A tryptophan in a loop of MmcQ, a protein from Pseudomonadota, is the landmark of the site studied here, which also takes in neighbouring strands and helices. The binder is a helical miniprotein of 88 residues. Every structure and binding outcome below is a computational prediction, and none comes from an assay.

Target sequence: MDRQTLLDYVARRYLTVPEYPWRKHPDYAVLRHRGSGKWYAVLMDVSAAKLGLAGSANVPLANIKAAPDLVQLLRVQTGFLPAYHMNKTHWLSVRLDGSADAETVKALLDGSFALTQAV

Starting binder: SPAAARKRYVASAIRRERRRFRRKLSGVRAAEADTFFELLELILANTDDIAFMSRALAALNRLVANGGADPVGSESDDDQSFLRLAGE

The two are predicted to dock like this:
């Protein structure tokens, strides 16, 4: 899964238009529900060093909300990390460099969208 | 093989509980439960790690024991916390 494929998926499936609220990080995006404005994903580009990974390249990431048991299961799998700069119990970071299985990422987005739906 | 047999057992348990929850839940709660089960099935299909299968089964058993109660904590500061941490 890469960033553009993720953006195409959420546009087609949820009619999401990404927002870019950070001037210091013009490529960081918020994906939110149209009605409630609640966030279900955040896209960013973070240096490997800040993630405790080898190398000097930036890693494209998405933070996605998930049930705590799923977060614990997935955070040690290839392509997944503990959430960067968000609650590590309820959020999970996903690498958008092709290392994470695309169907798993789509299911995670569906899950986050459902979990953040207004009650 | 032992891994294949374990995978079939865990997959069967996930599908059984998914059907049970679909019959009892509706709306947003049904969607939450269904995505939880879908994720377990997808992850299980892509692993031969028996330890991971045992952890997935334990997660399923916790969901069942809670009757499908909210697997996510209260709202807290999810979206506002990130803005603060990013320096905006």
């Amino acid at each position: 899964m890469d960033r553009q494929t993720l953006l195409d998926y959420v546009a087609r499936r949820y009619l999401t238009v990404p927002e870019y609220p950070w001037r210091k990080h013009p490529d960081y995006a918020v994906l939110r529900h149209r009605g409630s404005g609640k966030w279900y994903a955040v896209l960013m580009d973070v240096s490997a060093a800040k993630l405790g990974l080898a190398g000097s390249a930036n890693v494209p990431l998405a933070n996605i909300k998930a049930a705590p048991d799923l977060v614990q299961l997935l955070r040690v799998q290839t392509g997944f990390l503990p959430a960067y700069h968000m609650n590590k119990t309820h959020w999970l970071s996903v690498r958008l460099d092709g290392s994470a299985d695309a169907e798993t990422v789509k299911a995670l987005l569906d899950g986050s969208f459902a979990l953040t739906q207004a009650v | 093989s032992p891994a294949a047999a374990r995978k079939r057992y865990v997959a069967s348990a996930i599908r059984r509980e998914r059907r049970r929850f679909r019959r009892k839940l509706s709306g947003v709660r049904a969607a939450e439960a269904d995505t939880f089960f879908e994720l377990l099935e997808l992850i299980l299909a892509n692993t031969d790690d028996i330890a991971f299968m045992s952890r997935a089964l334990a997660a399923l058993n916790r969901l069942v024991a809670n009757g499908g109660a909210d697997p996510v904590g209260s709202e807290s500061d999810d979206d506002q916390s990130f803005l603060r941490l990013a320096g905006e």

Problem: Is predicted binding gained or reduced with N46K?

Solution: Gained, by a wide margin. The starting design cannot be placed reliably on the target, whereas K46, in the binder's second helix, lies against target D101 and forms a salt bridge with it. Pairing these opposite charges probably helps settle the helix in position. This variant becomes the running best.

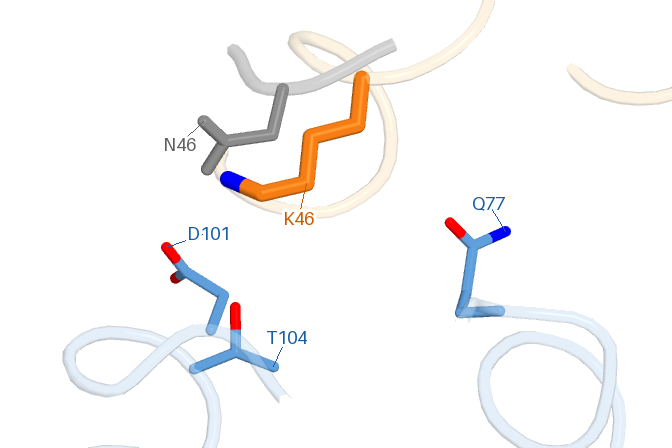
N46K is shown with target Q77, D101 and T104, the old side chain in gray, the new in orange and the target's residues in blue. In every panel, a dashed line is a polar contact in that particular model; the description keeps to bonds found in a majority of the models.

Problem: In predicted binding, is E38W an improvement or a regression over the running best?

Solution: A large regression. In the second helix, E38 only grazes target A107, and tryptophan presses against it. Binder F52 gains target Q77, but binder E32, T35 and F36 lose target A114, D110 and A67, respectively. The bulky ring seems to lever the helix away, so E38 stays.

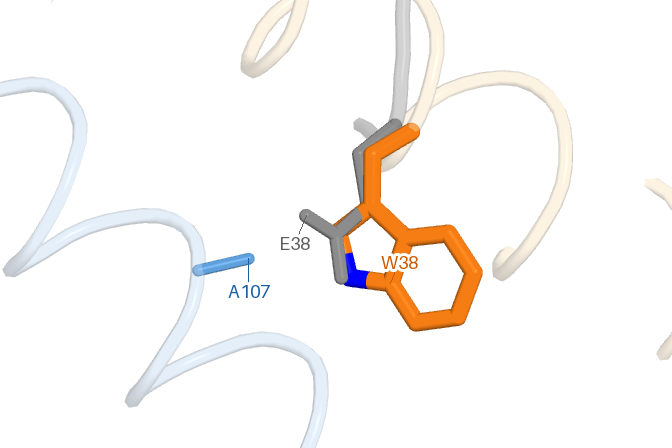
E38W is shown beside target A107.

Problem: Is modelled binding enhanced by S81Q?

Solution: No, diminished. Serine, in the fourth helix, brushes target H85. Glutamine also reaches target M86 and N87, but just as faintly. These contacts do not explain the loss, and the edit is dropped.

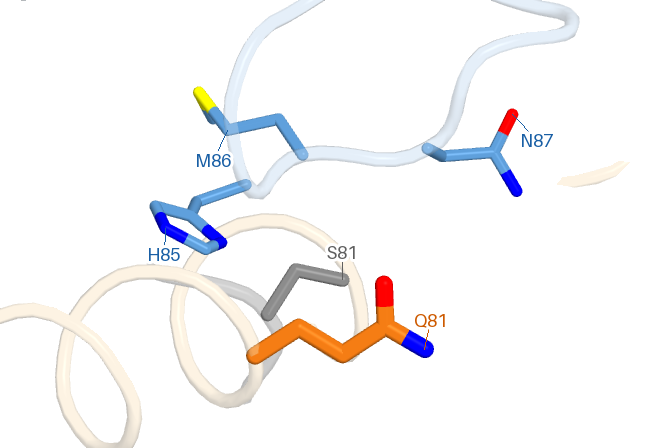
S81Q is shown with target H85, M86 and N87.

Problem: Is computed binding gained or reduced with S81V?

Solution: Neither; it is about unchanged. Valine gives up serine's faint touch on target H85 and finds no lasting partner, which suggests that this touch contributes little. S81 stays.

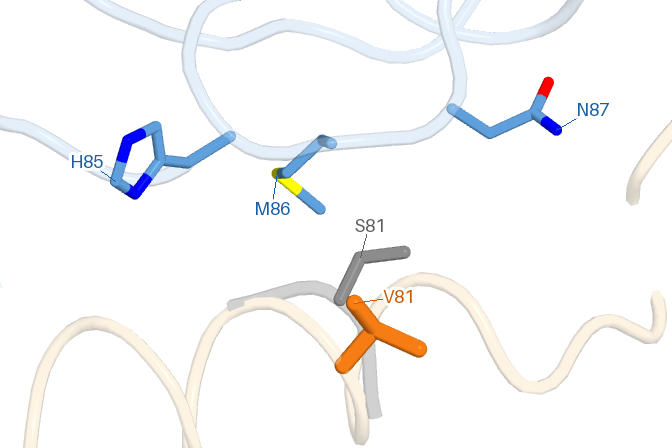
S81V is shown with target H85, M86 and N87.

Problem: Is L85Q predicted to be an improvement or a regression?

Solution: Neither; it performs on par. Leucine, in the fourth helix, rests on target H85, while the polar glutamine holds no stable contact. Leucine's contribution there appears modest, and the running best stands.

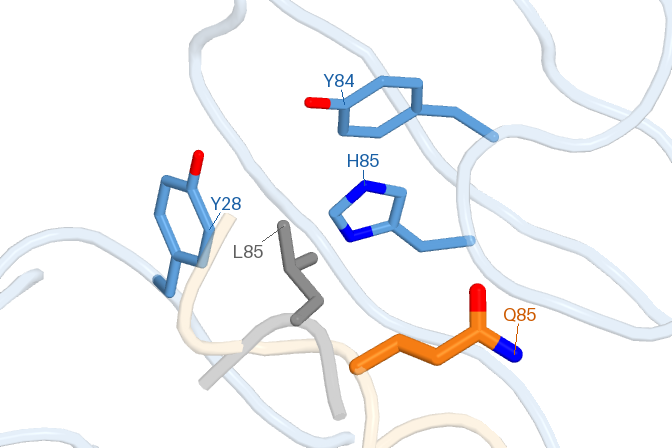
L85Q is shown with target Y28, Y84 and H85.

Problem: Is expected binding enhanced by R55W?

Solution: No, greatly diminished. R55, in the third helix, only skims target L73, yet with tryptophan the binder has no reliable placement at all. A rigid ring may not fit where a flexible side chain does, though no new contacts are available to confirm this. R55 stays.

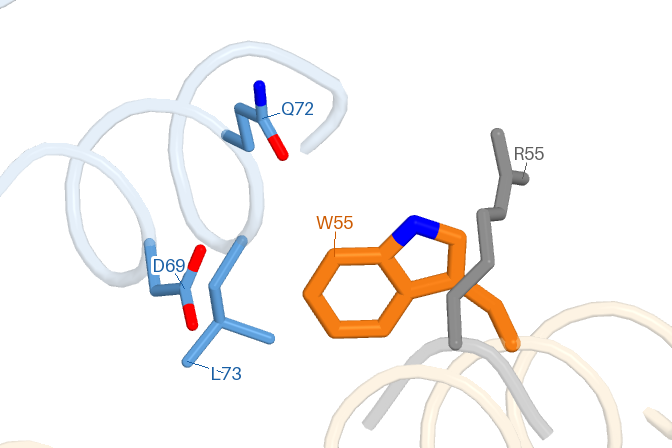
R55W is shown with target D69, Q72 and L73.

Problem: Is predicted binding gained or reduced with D70V?

Solution: Gained, and substantially. The aspartate, in a binder loop, has no lasting partner, whereas valine settles against target L115. A nonpolar side chain plausibly suits that leucine better than a charge that prefers water. Elsewhere, binder I43 and R55 close onto target L73, and I43 gains a backbone hydrogen bond to target Q77. D70V joins N46K in the running best.

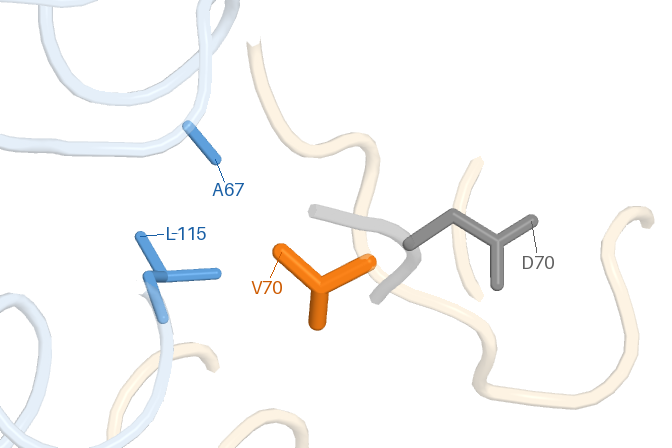
D70V is shown with target A67 and L115.

Problem: In modelled binding, is F52Y/D79E/L83R an improvement or a regression?

Solution: Neither; it performs on par. In the third helix, Y52 keeps phenylalanine's contacts with target L73 and V76 and adds a hydrogen bond to the L73 backbone. In the fourth, E79 and R83 lie against target W39 as their predecessors do, and E79 hydrogen-bonds to its backbone. However, R83 nears the like-charged target R32, so gains and costs may cancel. The variant is set aside.

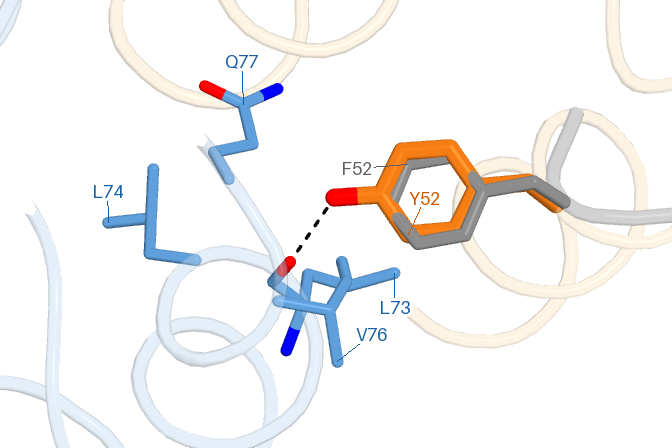
F52Y is shown with target L73, L74, V76 and Q77.

Problem: Is computed binding enhanced by E32T/F36M/P71V?

Solution: No, diminished. In the second helix, the shorter T32 keeps target L115 but loses A114, while M36 preserves phenylalanine's contacts with target A67 and L70. In the binder's loop, V71 still grazes target A67 and P68 but no longer L115. Binder V70 gains target A67, and binder I43 loses its hydrogen bond to target Q77. The fit may be looser, but no single edit can be blamed, and none is kept.

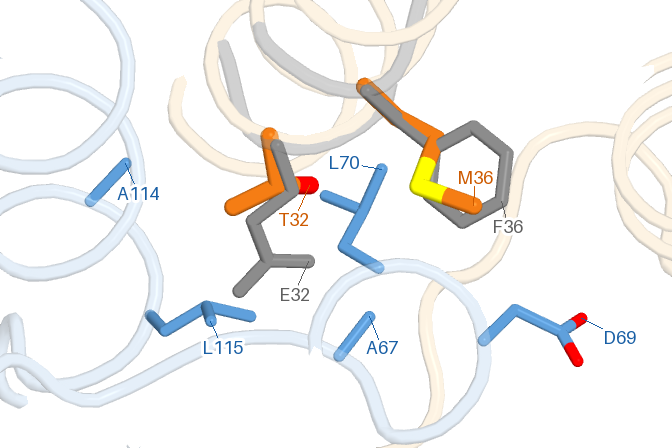
F36M and E32T are shown with target A67, D69, L70, A114 and L115.

Problem: Is predicted binding gained or reduced with F52A/D77E/F82N?

Solution: Neither; it is about unchanged. In the fourth helix, F82 nestles among target W22, Y28, W39, V42, M44 and M86, and asparagine abandons them all. Binder A52 loses target V76 and scarcely reaches L73, from which binder R55 also withdraws. In return, binder E77 firms up a faint contact with target N87, binder L83 meets target H85, and binder V72 gains a backbone hydrogen bond to target K65. The contacts do not readily explain why so much lost packing costs so little. The running best stands.

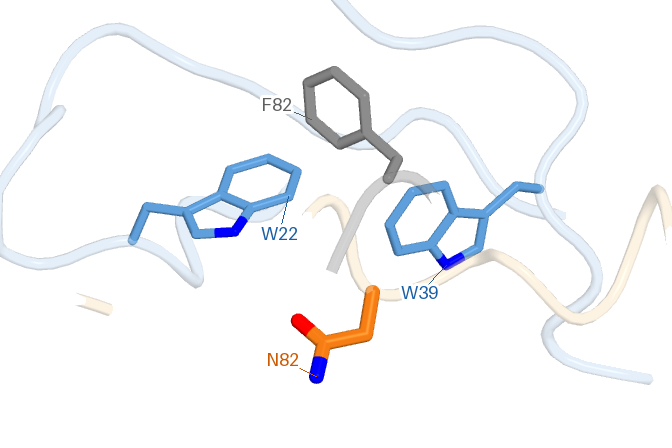
F82N is shown with target W22 and W39, the old binder laid onto the new pose.

Problem: Is L40T predicted to be an improvement or a regression?

Solution: A large regression. L40, in the second helix, sits against target L70, while the smaller, more polar threonine merely brushes target L73. Binder L39 and V70 pick up target T104 and A67, but binder E32, T35 and F36 lose the same partners as with E38W. The leucine pairing probably helps seat the whole helix, and L40 stays.

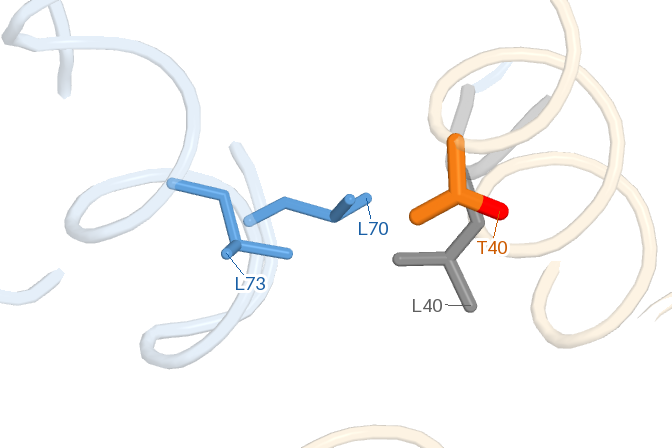
L40T is shown with target L70 and L73.

Problem: Is modelled binding enhanced by L83R alone?

Solution: No, essentially unaltered. Leucine leans on target W39, and arginine finds no steady partner. Meanwhile binder S81 hydrogen-bonds to the backbone of target N87 and binder L85 meets target M86, perhaps in compensation. This variant is set aside.

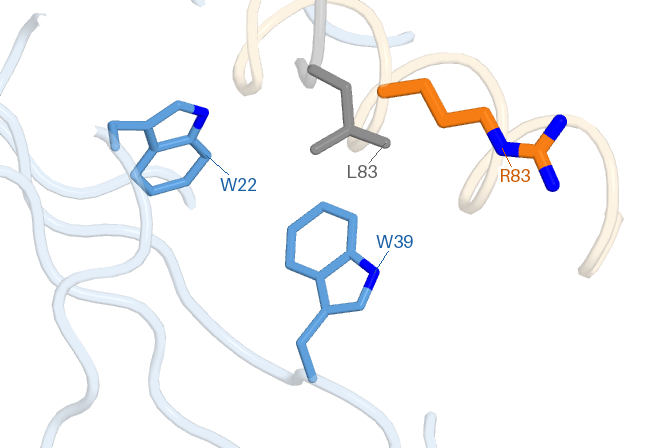
L83R is shown with target W22 and W39.

Problem: Is expected binding gained or reduced with A86M?

Solution: Neither; it is about unchanged. Alanine, late in the fourth helix, contacts target W22, and methionine extends to target Y28 as well. Methionine generally suits aromatic neighbours, but the added reach alone seems insufficient. The running best stands.

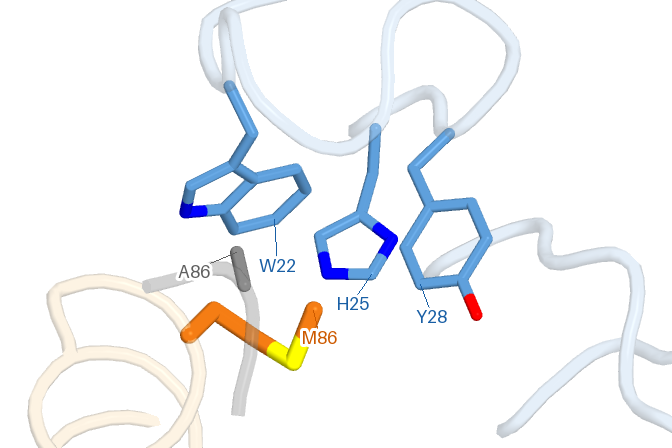
A86M is shown with target W22, H25 and Y28.

Problem: In computed binding, is D78W an improvement or a regression?

Solution: Neither; it performs on par. In the fourth helix, aspartate's salt bridge with target K65 gives way to tryptophan's contacts with target W39, M86 and W91, while the backbone of binder V72 picks up K65. This looks like an even trade of charge pairing for nonpolar contact, and D78 stays.

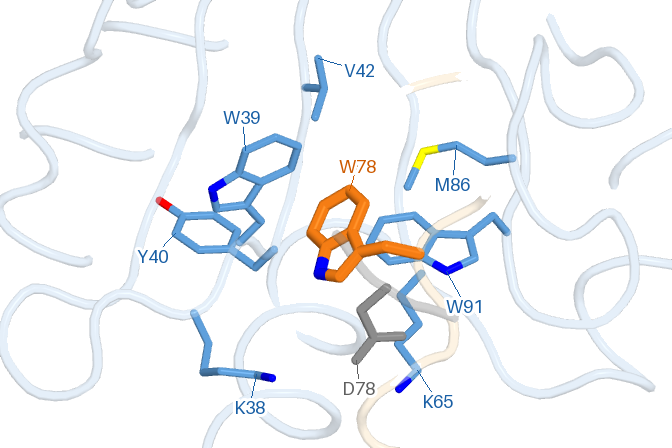
D78W is shown with target residues including W39, K65, M86 and W91.

Problem: Is predicted binding enhanced by L83R/L85F/A86M?

Solution: Yes, enhanced. Binder F85 spans target Y84 and H85, where leucine meets only H85, and binder M86 reaches beyond target W22 to H25 and Y28. Binder R83 stays against target W39 despite the nearby positive charge of target R32. New hydrogen bonds join binder V72 to target K65, binder E88 to target W22, and the backbones of binder F82 and target H85. Since L83R and A86M are each neutral alone, the gain may come from L85F or from the combination, but no variant isolates L85F. All three edits enter the running best.

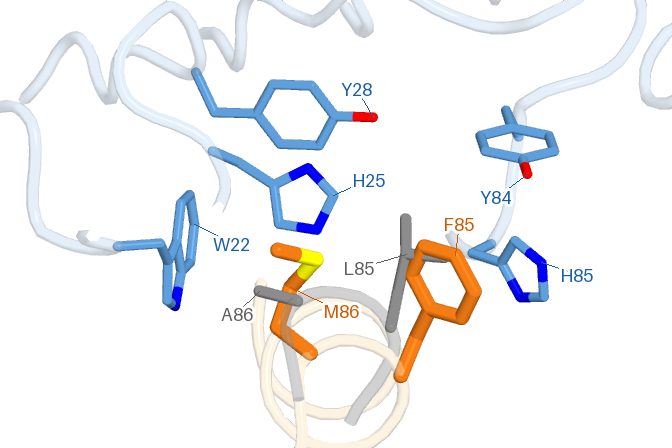
L85F and A86M are shown with target W22, H25, Y28, Y84 and H85.

Problem: Is modelled binding gained or reduced with R62Y?

Solution: Reduced. R62, in the third helix, forms a salt bridge with target D69, which the uncharged tyrosine hardly reaches. Binder D78 also loses a salt bridge with target K38. These losses probably outweigh any relief as binder E38 moves away from the like-charged target D110. R62 stays.

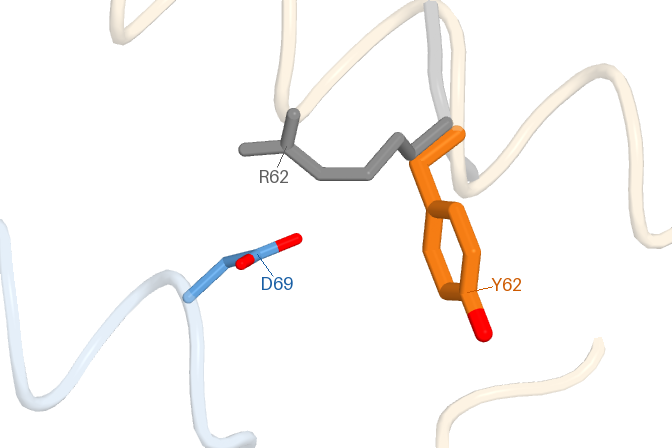
R62Y is shown beside target D69.

Problem: Is F52H/P71E/S81E predicted to be an improvement or a regression?

Solution: Neither; it performs on par. Binder H52 retains target L73, V76 and Q77 and adds a hydrogen bond to the L73 backbone. Binder E71 rests on target P68 as proline does, and binder E81 trades serine's hydrogen bond to the backbone of target H85 for contact with target H85 and M86. Binder A56 replaces R55 against target L73, while binder V28 loses target Q117 and binder V72 its hydrogen bond to target K65. The changes may balance out, and none is kept.

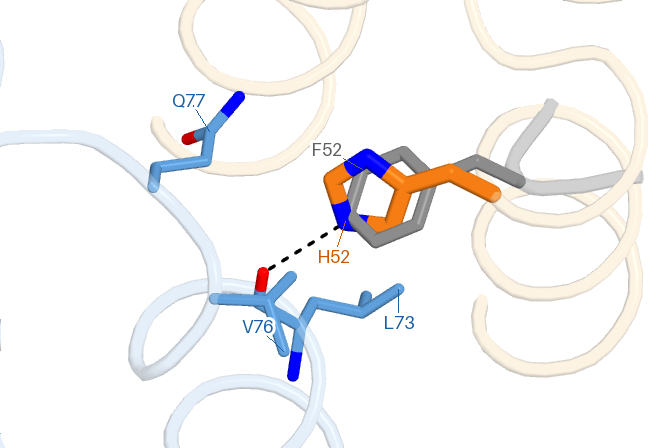
F52H is shown with target L73, V76 and Q77.

The best design overall carries N46K/D70V/L83R/L85F/A86M and is predicted to bind far better than the start.

Final binder: SPAAARKRYVASAIRRERRRFRRKLSGVRAAEADTFFELLELILAKTDDIAFMSRALAALNRLVANGGAVPVGSESDDDQSFRRFMGE

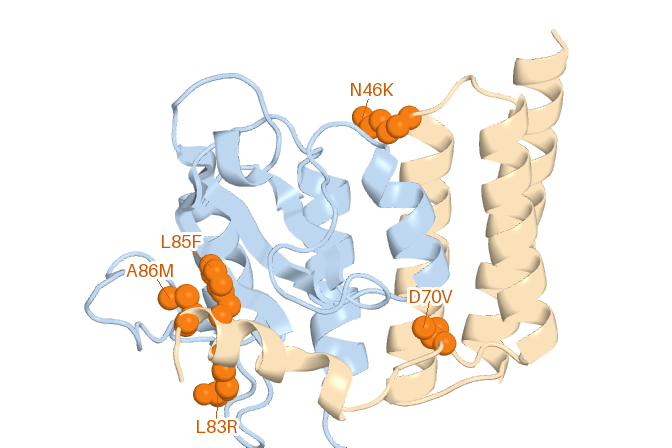
The final complex is shown with the target in pale blue, the binder in pale orange and the side chains that differ from the start as orange spheres.

Against this target, the predictions favor nonpolar contact with its helices, supported by complementary charges. On the binder, that means leucine at 40 against target L70, a nonpolar residue such as valine at 70 against target L115, and positive side chains at 46 and 62 facing target D101 and D69. They also favor R83, F85 and M86 together on the binder, against the target's aromatic loops around W39, Y84 and W22. Binder positions 52, 78 and even the extensively packed 82 appear more forgiving, although 52 and 82 change only alongside other edits.

The predictions disfavor tryptophan at binder positions 38 and 55, threonine at 40, tyrosine at 62, glutamine at 81 and the E32T/F36M/P71V combination. Above all, they favor keeping the binder's second helix seated, since a new local contact does not appear to repay the loss of packing along it.